Q: What surface of the target does this binder cover?

A: The target is a bacterial leucine-rich repeat domain-containing protein. The 77-residue minibinder lies across its row of strands, from a charged region near the N-terminus to an aromatic patch farther along. The first of the binder's three helices makes most of the contacts. All structures and binding effects described here are predicted, not measured.

Q: Here is the target sequence: MLKIAQNDEHQEVNFRLEGPSVTDAQLAPLRDVTNLVHLNLGKTSVTDSGLAAIKGLTQLTELHLEETKITDKGLASLKDLKNLTYLNLYGTAITDAGFDHLKGLTNLRHLYIWQTKVTEAGVKKLKAVLPNLEIVTGGESEVKK

And here is the starting binder, our initial template: QSKEFLRQIGLDAAYDLEAEIYRKAKKKNPKAARRIARKLRQGVREVKKAIYEGKSESEAKRRAERLFAGFEREIEQ

Modelled complex:
């Protein structure tokens, strides 16, 4: 398991450095990194099944899942990560339905969703539940105005 | 919203370059890979700071390029 910031740093792990060779198997040790604050899984080959390893990482504030294989089902693993302020989902297959798993993340401040299947209706619904959340859609070509 | 999108596009490019340098370093000098990864992250933090301080995308890019040039020599150690 790659730990970039050891010691003061059981706070950060960055699998994006390894890239697409990272699969669900490499995530199992994360269960033991309970002080993890920032996790980057972006542009890896992890799937919904792999996210089970992070369910208990309740100190996470920043999570990158951009361009992974995760779907709405995988977002269920995030429902108890109440300290999340930053969640990046761009380039994934999530839809409006996946947002049901995010409605309890009241500290979330930024959510990035360009190149997903989320619609303007889904954005509006989630903002109604999380009024302090900025949902970043990538501009007019990504969703209807 | 387009401002924050552009910020993330810039950061995404920096993360890609960070990963590219790290993988080259790990291949050529695996003993130093963790140290190099730590230094790369410090550089990416400087790029992020520049982006959120309102510096241009050009300035953030220049900071990333300076960082990456320095690491070529370190990889060869």
């Amino acid at each position: 398991m790659l730990k970039i910031a050891q010691n003061d740093e059981h706070q950060e792990v960055n699998f994006r450095l390894e890239g697409p060779s990272v699969t669900d198997a490499q995530l199992a040790p994360l269960r033991d990194v309970t002080n993890l604050v920032h996790l980057n899984l972006g542009k890896t080959s992890v799937t919904d099944s792999g996210l089970a390893a992070i369910k208990g990482l309740t100190q996470l504030t920043e999570l990158h899942l951009e361009e992974t294989k995760i779907t709405d089902k995988g977002l269920a693993s995030l429902k108890d990560l109440k300290n999340l302020t930053y969640l990046n989902l761009y380039g994934t297959a999530i839809t409006d339905a996946g947002f049901d798993h995010l409605k309890g993340l009241t500290n979330l401040r930024h959510l990035y969703i360009w190149q997903t299947k989320v619609t303007e209706a889904g954005v509006k619904k989630l903002k109604a539940v999380l009024p302090n959340l900025e949902i970043v859609t990538g501009g007019e070509s990504e969703v209807k105005k | 919203q387009s401002k924050e999108f552009l910020r993330q596009i810039g950061l995404d490019a920096a993360y890609d370059l960070e990963a590219e340098i790290y993988r080259k370093a790990k291949k050529k000098n695996p003993k130093a890979a963790r140290r190099i990864a730590r230094k790369l992250r410090q550089g990416v933090r400087e790029v992020k700071k520049a982006i959120y301080e309102g510096k241009s995308e050009s300035e953030a890019k220049r900071r990333a390029e300076r960082l990456f040039a320095g690491f070529e020599r370190e990889i060869e150690q």

What happens with Y15→Q + K26→F?

A: This variant is predicted to weaken binding greatly. On helix 1, Y15 rests against target R16 and H64, while K26 forms a salt bridge with target E18. The swaps remove a packing ring and a complementary charge. Either loss could matter, but the variant cannot be placed reliably on the target.

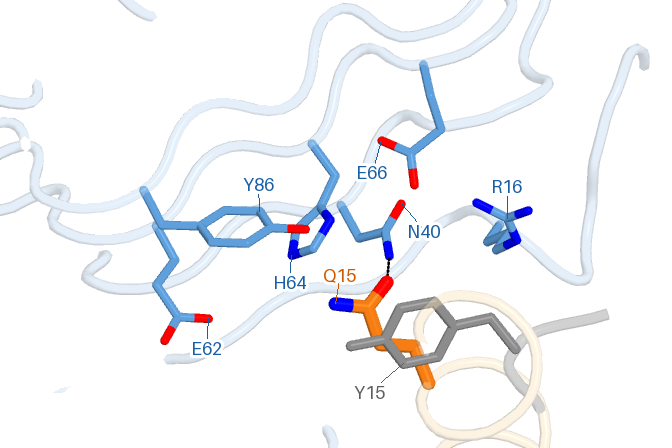
Y15→Q is shown near target R16 and H64, with the old side chain gray, the new one orange and target residues blue. Each close-up shows one of several predicted models, with close polar atoms joined by dashes; only those that persist from model to model count as bonds in the text.

Q: How does E4→P + Y22→H + R23→A fare?

A: It is predicted to weaken binding sharply. All three helix 1 residues normally make hydrogen bonds: E4 to target Y112, Y22 to target E18, and R23 to the backbone of target L17. Proline may also disturb the helix. With no trustworthy bound arrangement, these remain possible explanations.

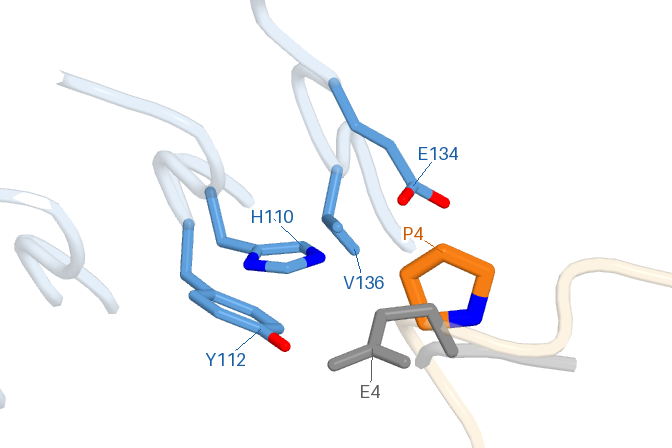
E4→P is shown with target H110, Y112, E134 and V136.

Q: What about R23→D + K48→R?

A: The pair is predicted to weaken binding severely, so the template stays. Aspartate cannot donate R23's hydrogen bond to the target backbone and might repel target E18. K48, on helix 2, only grazes target E62, making its conservative swap the less likely cause, though the new contacts are uncertain.

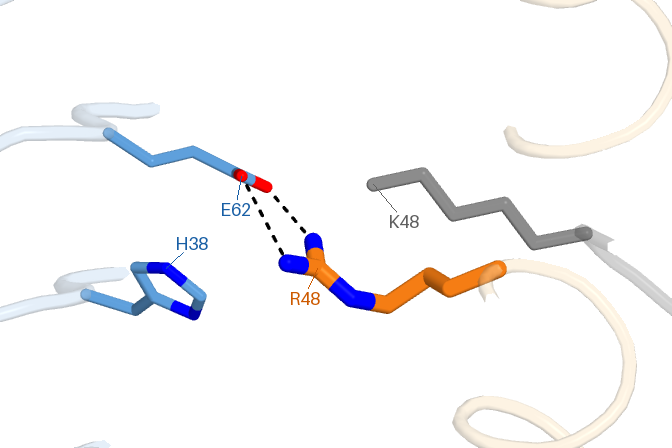
K48→R is shown beside target H38 and E62.

Q: And Y15→M + R41→K + I51→L?

A: Together they are predicted to strengthen binding, and this variant becomes the template. M15 lies against target R16 and H64, as tyrosine does. On helix 2, K41 preserves the salt bridge to target E12, and position 51 has no lasting target contact either way. Flexible methionine may fit more comfortably, but the unchanged partners don't reveal which swap helps.

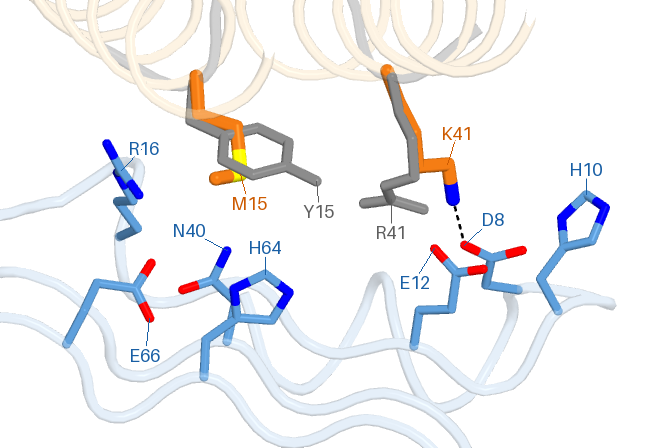
Y15→M + R41→K is shown with target residues including E12, R16 and H64.

Q: What does Q8→A + Y22→W do to that template?

A: It is predicted to weaken binding by a wide margin. A8 still touches target Y112 and W114 but loses glutamine's hydrogen bond and packing with target Y86. W22 keeps contact with target L17 but gives up the hydrogen bond to target E18. Elsewhere, binder E4 no longer lies against target H110 and Y112, and binder D12 loses its bond to target Y90. Both acids also approach negative target residues, suggesting a poorer fit along the helix.

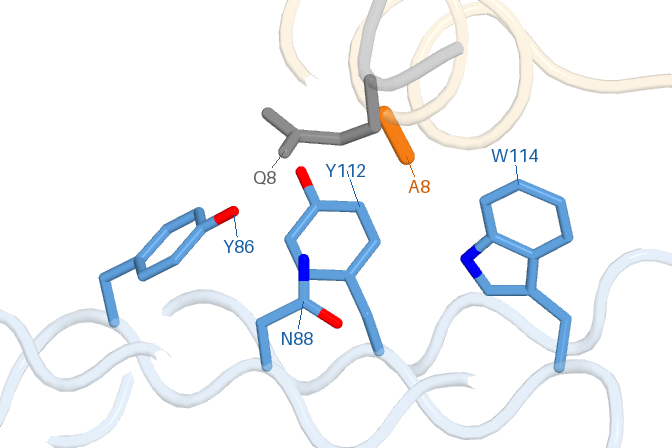
Q8→A is shown among target Y86, N88, Y112 and W114.

Q: How about Q8→M + E53→G + G70→A?

A: These swaps are predicted to weaken binding. Of Q8's aromatic partners, M8 keeps only target Y112. Binder D12 also loses contact with target Y90 and sits near the like charge of target E67. Positions 53 and 70, on helices 2 and 3, don't consistently touch the target before or after, so any effect from them is presumably through the binder's fold.

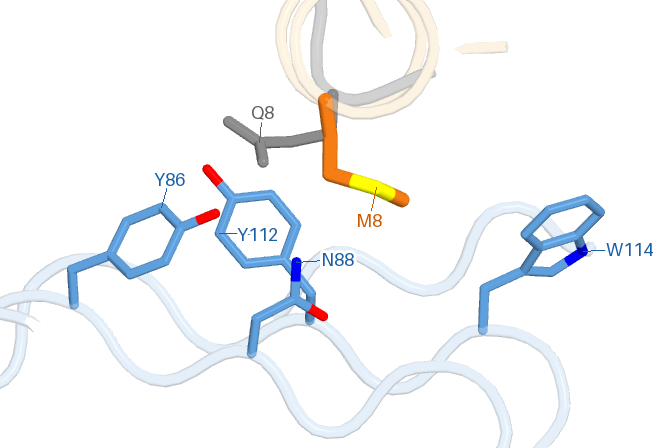
Q8→M is shown with target Y86, N88, Y112 and W114.

Q: What comes of R34→A + R63→L?

A: This pair is predicted to strengthen binding and is carried into the template. Neither position 34 on helix 2 nor position 63 on helix 3 holds a target contact, before or after. Binder R23 does gain packing against target E18. Removing two positive charges might help the helices settle, but the contacts offer no direct explanation.

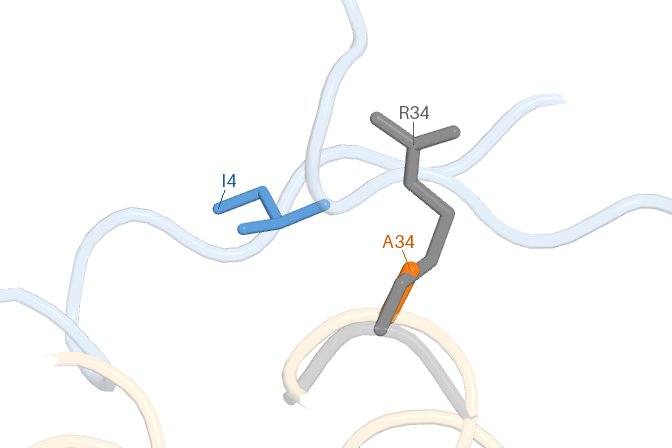
R34→A is shown with target I4.

Q: What is the result of I9→R + R45→K?

A: Predicted binding is about the same, and the template is kept. On helix 1, I9 leans on target W114, whereas R9 finds no regular partner. On helix 2, R45 only brushes target E12 in this template, and K45 loses that touch. Both contacts seem dispensable in this combination.

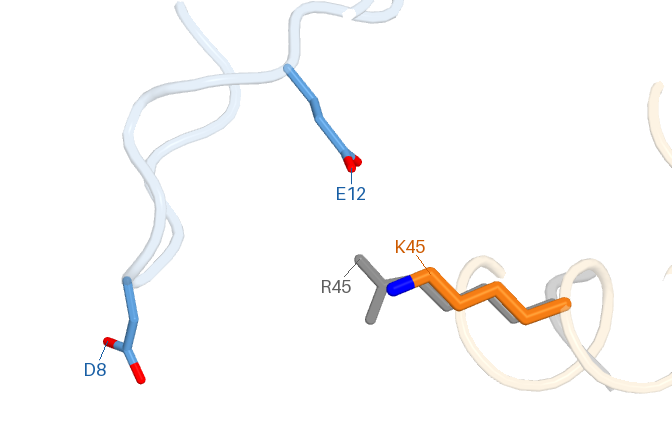
R45→K is shown with target D8 and E12.

Q: And Q8→M + D12→S + Y22→K?

A: That combination is predicted to weaken binding drastically, and no dependable complex emerges. In the template, D12 on helix 1 forms salt bridges with target R16 and K43 and a hydrogen bond with target Y90. Serine lacks its charge, while K22 removes the ring resting on target L17 and M8 cannot reproduce glutamine's bond to target Y86. The losses cannot be separated here.

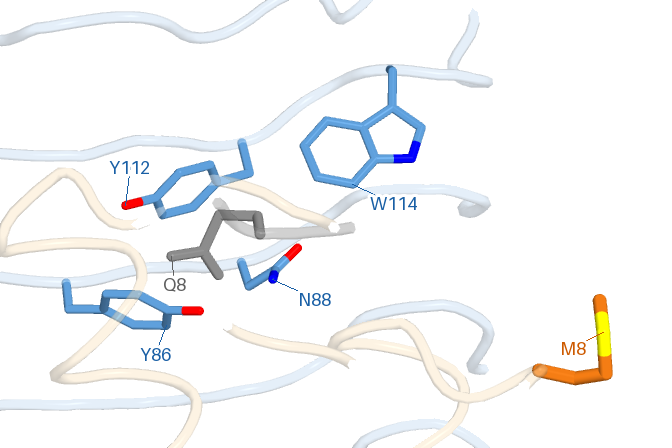
Q8→M is shown near target Y86, Y112 and W114, with the variant overlaid on the template's pose.

Q: How does Q8→M + A37→V + G70→A compare?

A: It is predicted to weaken binding. M8 lies against target Y90 and Y112, giving up target Y86 and W114. On helix 2, V37 gains a faint contact with target L2. G70→A again accompanies a poorer result despite lacking a target partner, so its added methyl group might disturb the binder internally.

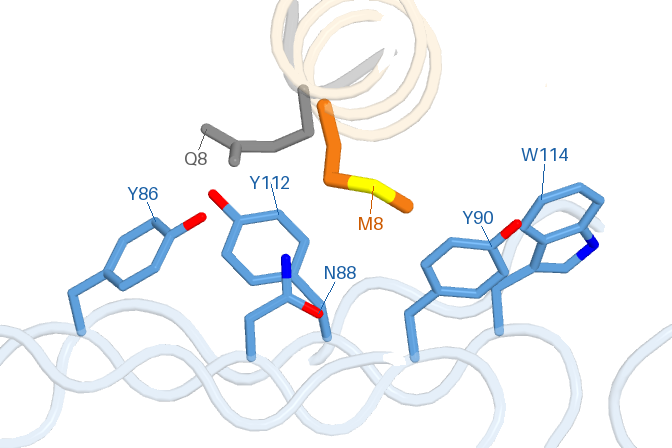
Q8→M is shown among target Y86, Y90, Y112 and W114.

Q: What about Q8→M + E46→R?

A: Binding is predicted to stay about level. M8 makes the same exchange of aromatic partners, and position 46 on helix 2 stays out of the interface. Binder K48 gains a salt bridge with target E62, while binder E4 nears the like charge of target E134. Methionine at position 8 can apparently be tolerated.

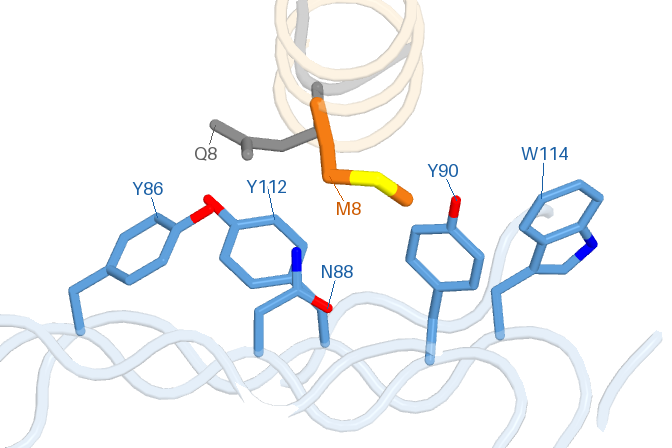
Q8→M is shown beside target Y86, N88, Y90, Y112 and W114.

Q: And Q8→M + G10→A?

A: Again, predicted binding hardly changes. M8 touches target Y90 and Y112, binder E4 approaches target E134, and position 10 on helix 1 has no stable target contact in either form. This adds suspicion to G70→A in the earlier variants, although none isolates it.

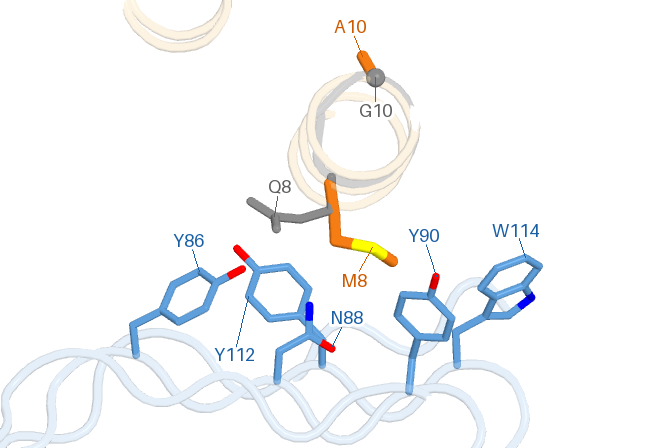
Q8→M + G10→A is shown with target Y86, Y90, Y112 and W114.

Q: What does D16→Q + K26→Y + Y52→F do?

A: The variant is predicted to weaken binding greatly, and its position on the target is unresolved. D16 normally pairs with target R16 and K43, and K26 with target E18. Neutral replacements cannot make those helix 1 salt bridges. That seems a likelier cause than removing the hydroxyl from Y52, a helix 2 residue that scarcely reaches target Y112.

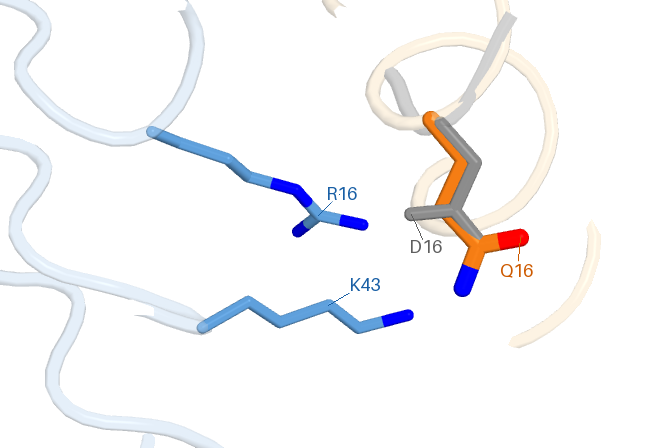
D16→Q is shown near target R16 and K43, with the variant overlaid on the template's pose.

Q: How does Q1→N + R23→F + A37→Y turn out?

A: Those swaps are predicted to weaken binding. F23 loses arginine's hydrogen bond to the target L17 backbone and its packing with target E18, and binder Y22 loses its bond to target E18. Two previously unengaged positions gain contacts: N1, in the opening loop, skims target G138 and G139, and Y37 meets target L17. Binder K48 also pairs with target E62, but these gains apparently fail to compensate.

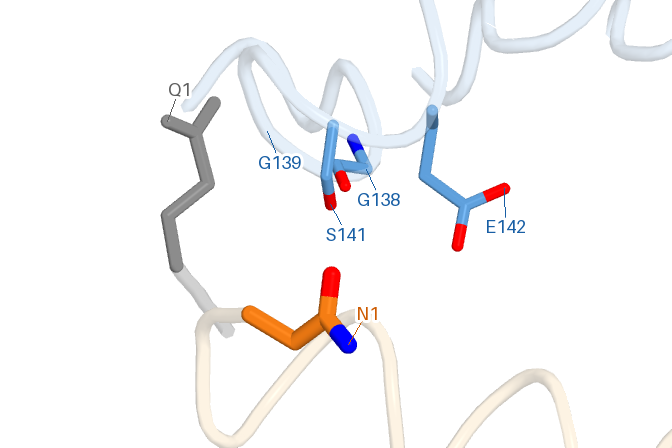
Q1→N is shown near target G138 and G139, with the old binder overlaid on the new pose.

Q: What about E4→K + R23→W + A34→M?

A: This set is predicted to weaken binding steeply. K4 gains a salt bridge with target E134 and still touches target V136, but loses target H110 and Y112. W23 gives up the backbone hydrogen bond and only grazes target E18, while position 34 remains unengaged. Binder D12 also loses target Y90. A new charge pair seems insufficient to replace these contacts.

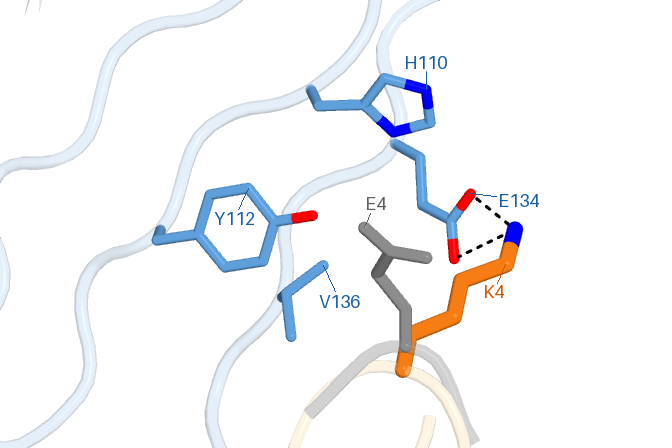
E4→K is shown among target H110, Y112, E134 and V136.

Q: And R38→L + S56→T?

A: No appreciable change in binding is predicted. On helix 2, L38 lightly touches target I4, where arginine has no regular partner. Loop position 56 stays out of contact. Both sites appear peripheral.

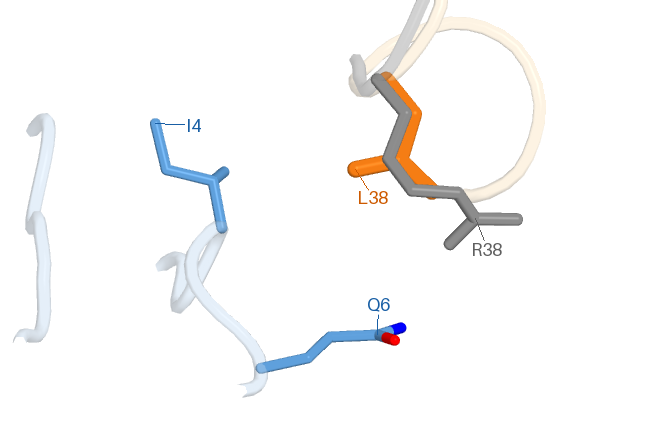
R38→L is shown beside target I4 and Q6.

Q: What happens with Q8→M + Q42→R + S56→T?

A: Predicted binding remains comparable, so the template stands. M8 again trades target Y86 and W114 for target Y90 while keeping target Y112. Position 42 on helix 2 and position 56 make no sustained target contact before or after. The salt bridge from binder K48 to target E62 reappears without a net benefit.

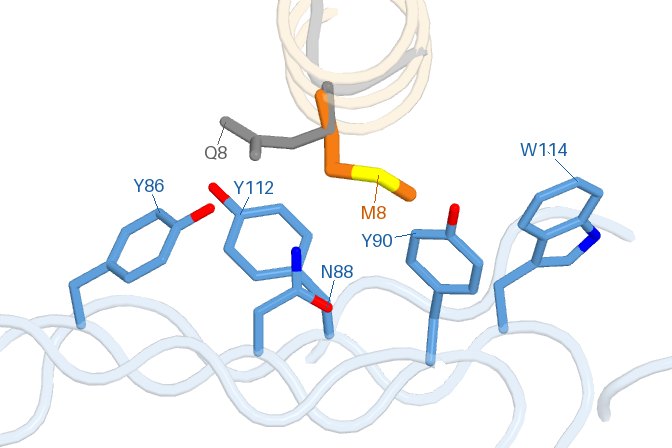
Q8→M is shown with target Y86, Y90, Y112 and W114.

Q: Which design is best overall?

A: The template carrying Y15→M + R34→A + R41→K + I51→L + R63→L, which together are predicted to strengthen binding over the start. Its interface is modelled with confidence, and its sequence is: QSKEFLRQIGLDAAMDLEAEIYRKAKKKNPKAAARIARKLKQGVREVKKALYEGKSESEAKRLAERLFAGFEREIEQ

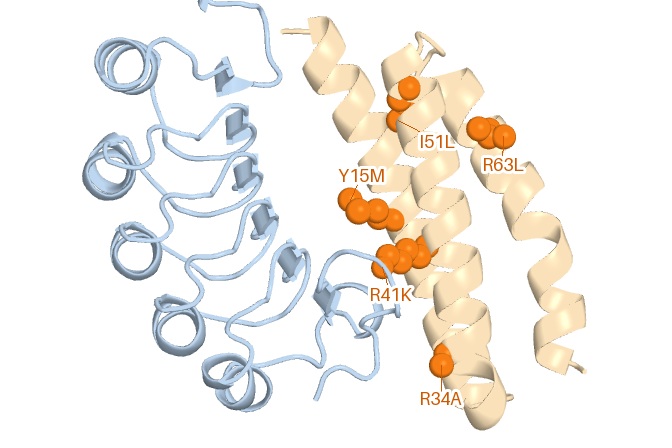
The final complex is shown with the target pale blue, the binder pale orange and side chains that differ from the start as orange spheres.

Q: What does this target want from a binder?

A: The predictions favor a helix that combines matched charges with packing. At one end, binder E4 hydrogen-bonds to target Y112, and binder F5 and Q8 lie against the aromatic patch. In the middle, acidic D12 and D16 meet target R16 and K43. At the other end, aromatic Y22 and basic R23 and K26 engage target L17 and E18. The favored design also has flexible, hydrophobic M15 against target R16, positive K41 opposite target E12, and uncharged residues at positions 34 and 63, outside the interface.

Binder position 8 can accept methionine, and positions 9, 38 and 45 show some tolerance. The predictions argue against stripping the charges or hydrogen-bonding groups from binder positions 4, 12, 16, 22, 23 and 26, and suggest caution with alanine at 8 or 70. Because the swaps come in groups, each preference is an inference. Overall, they favor preserving helix 1's polar contacts over trading them for new ones at the edge.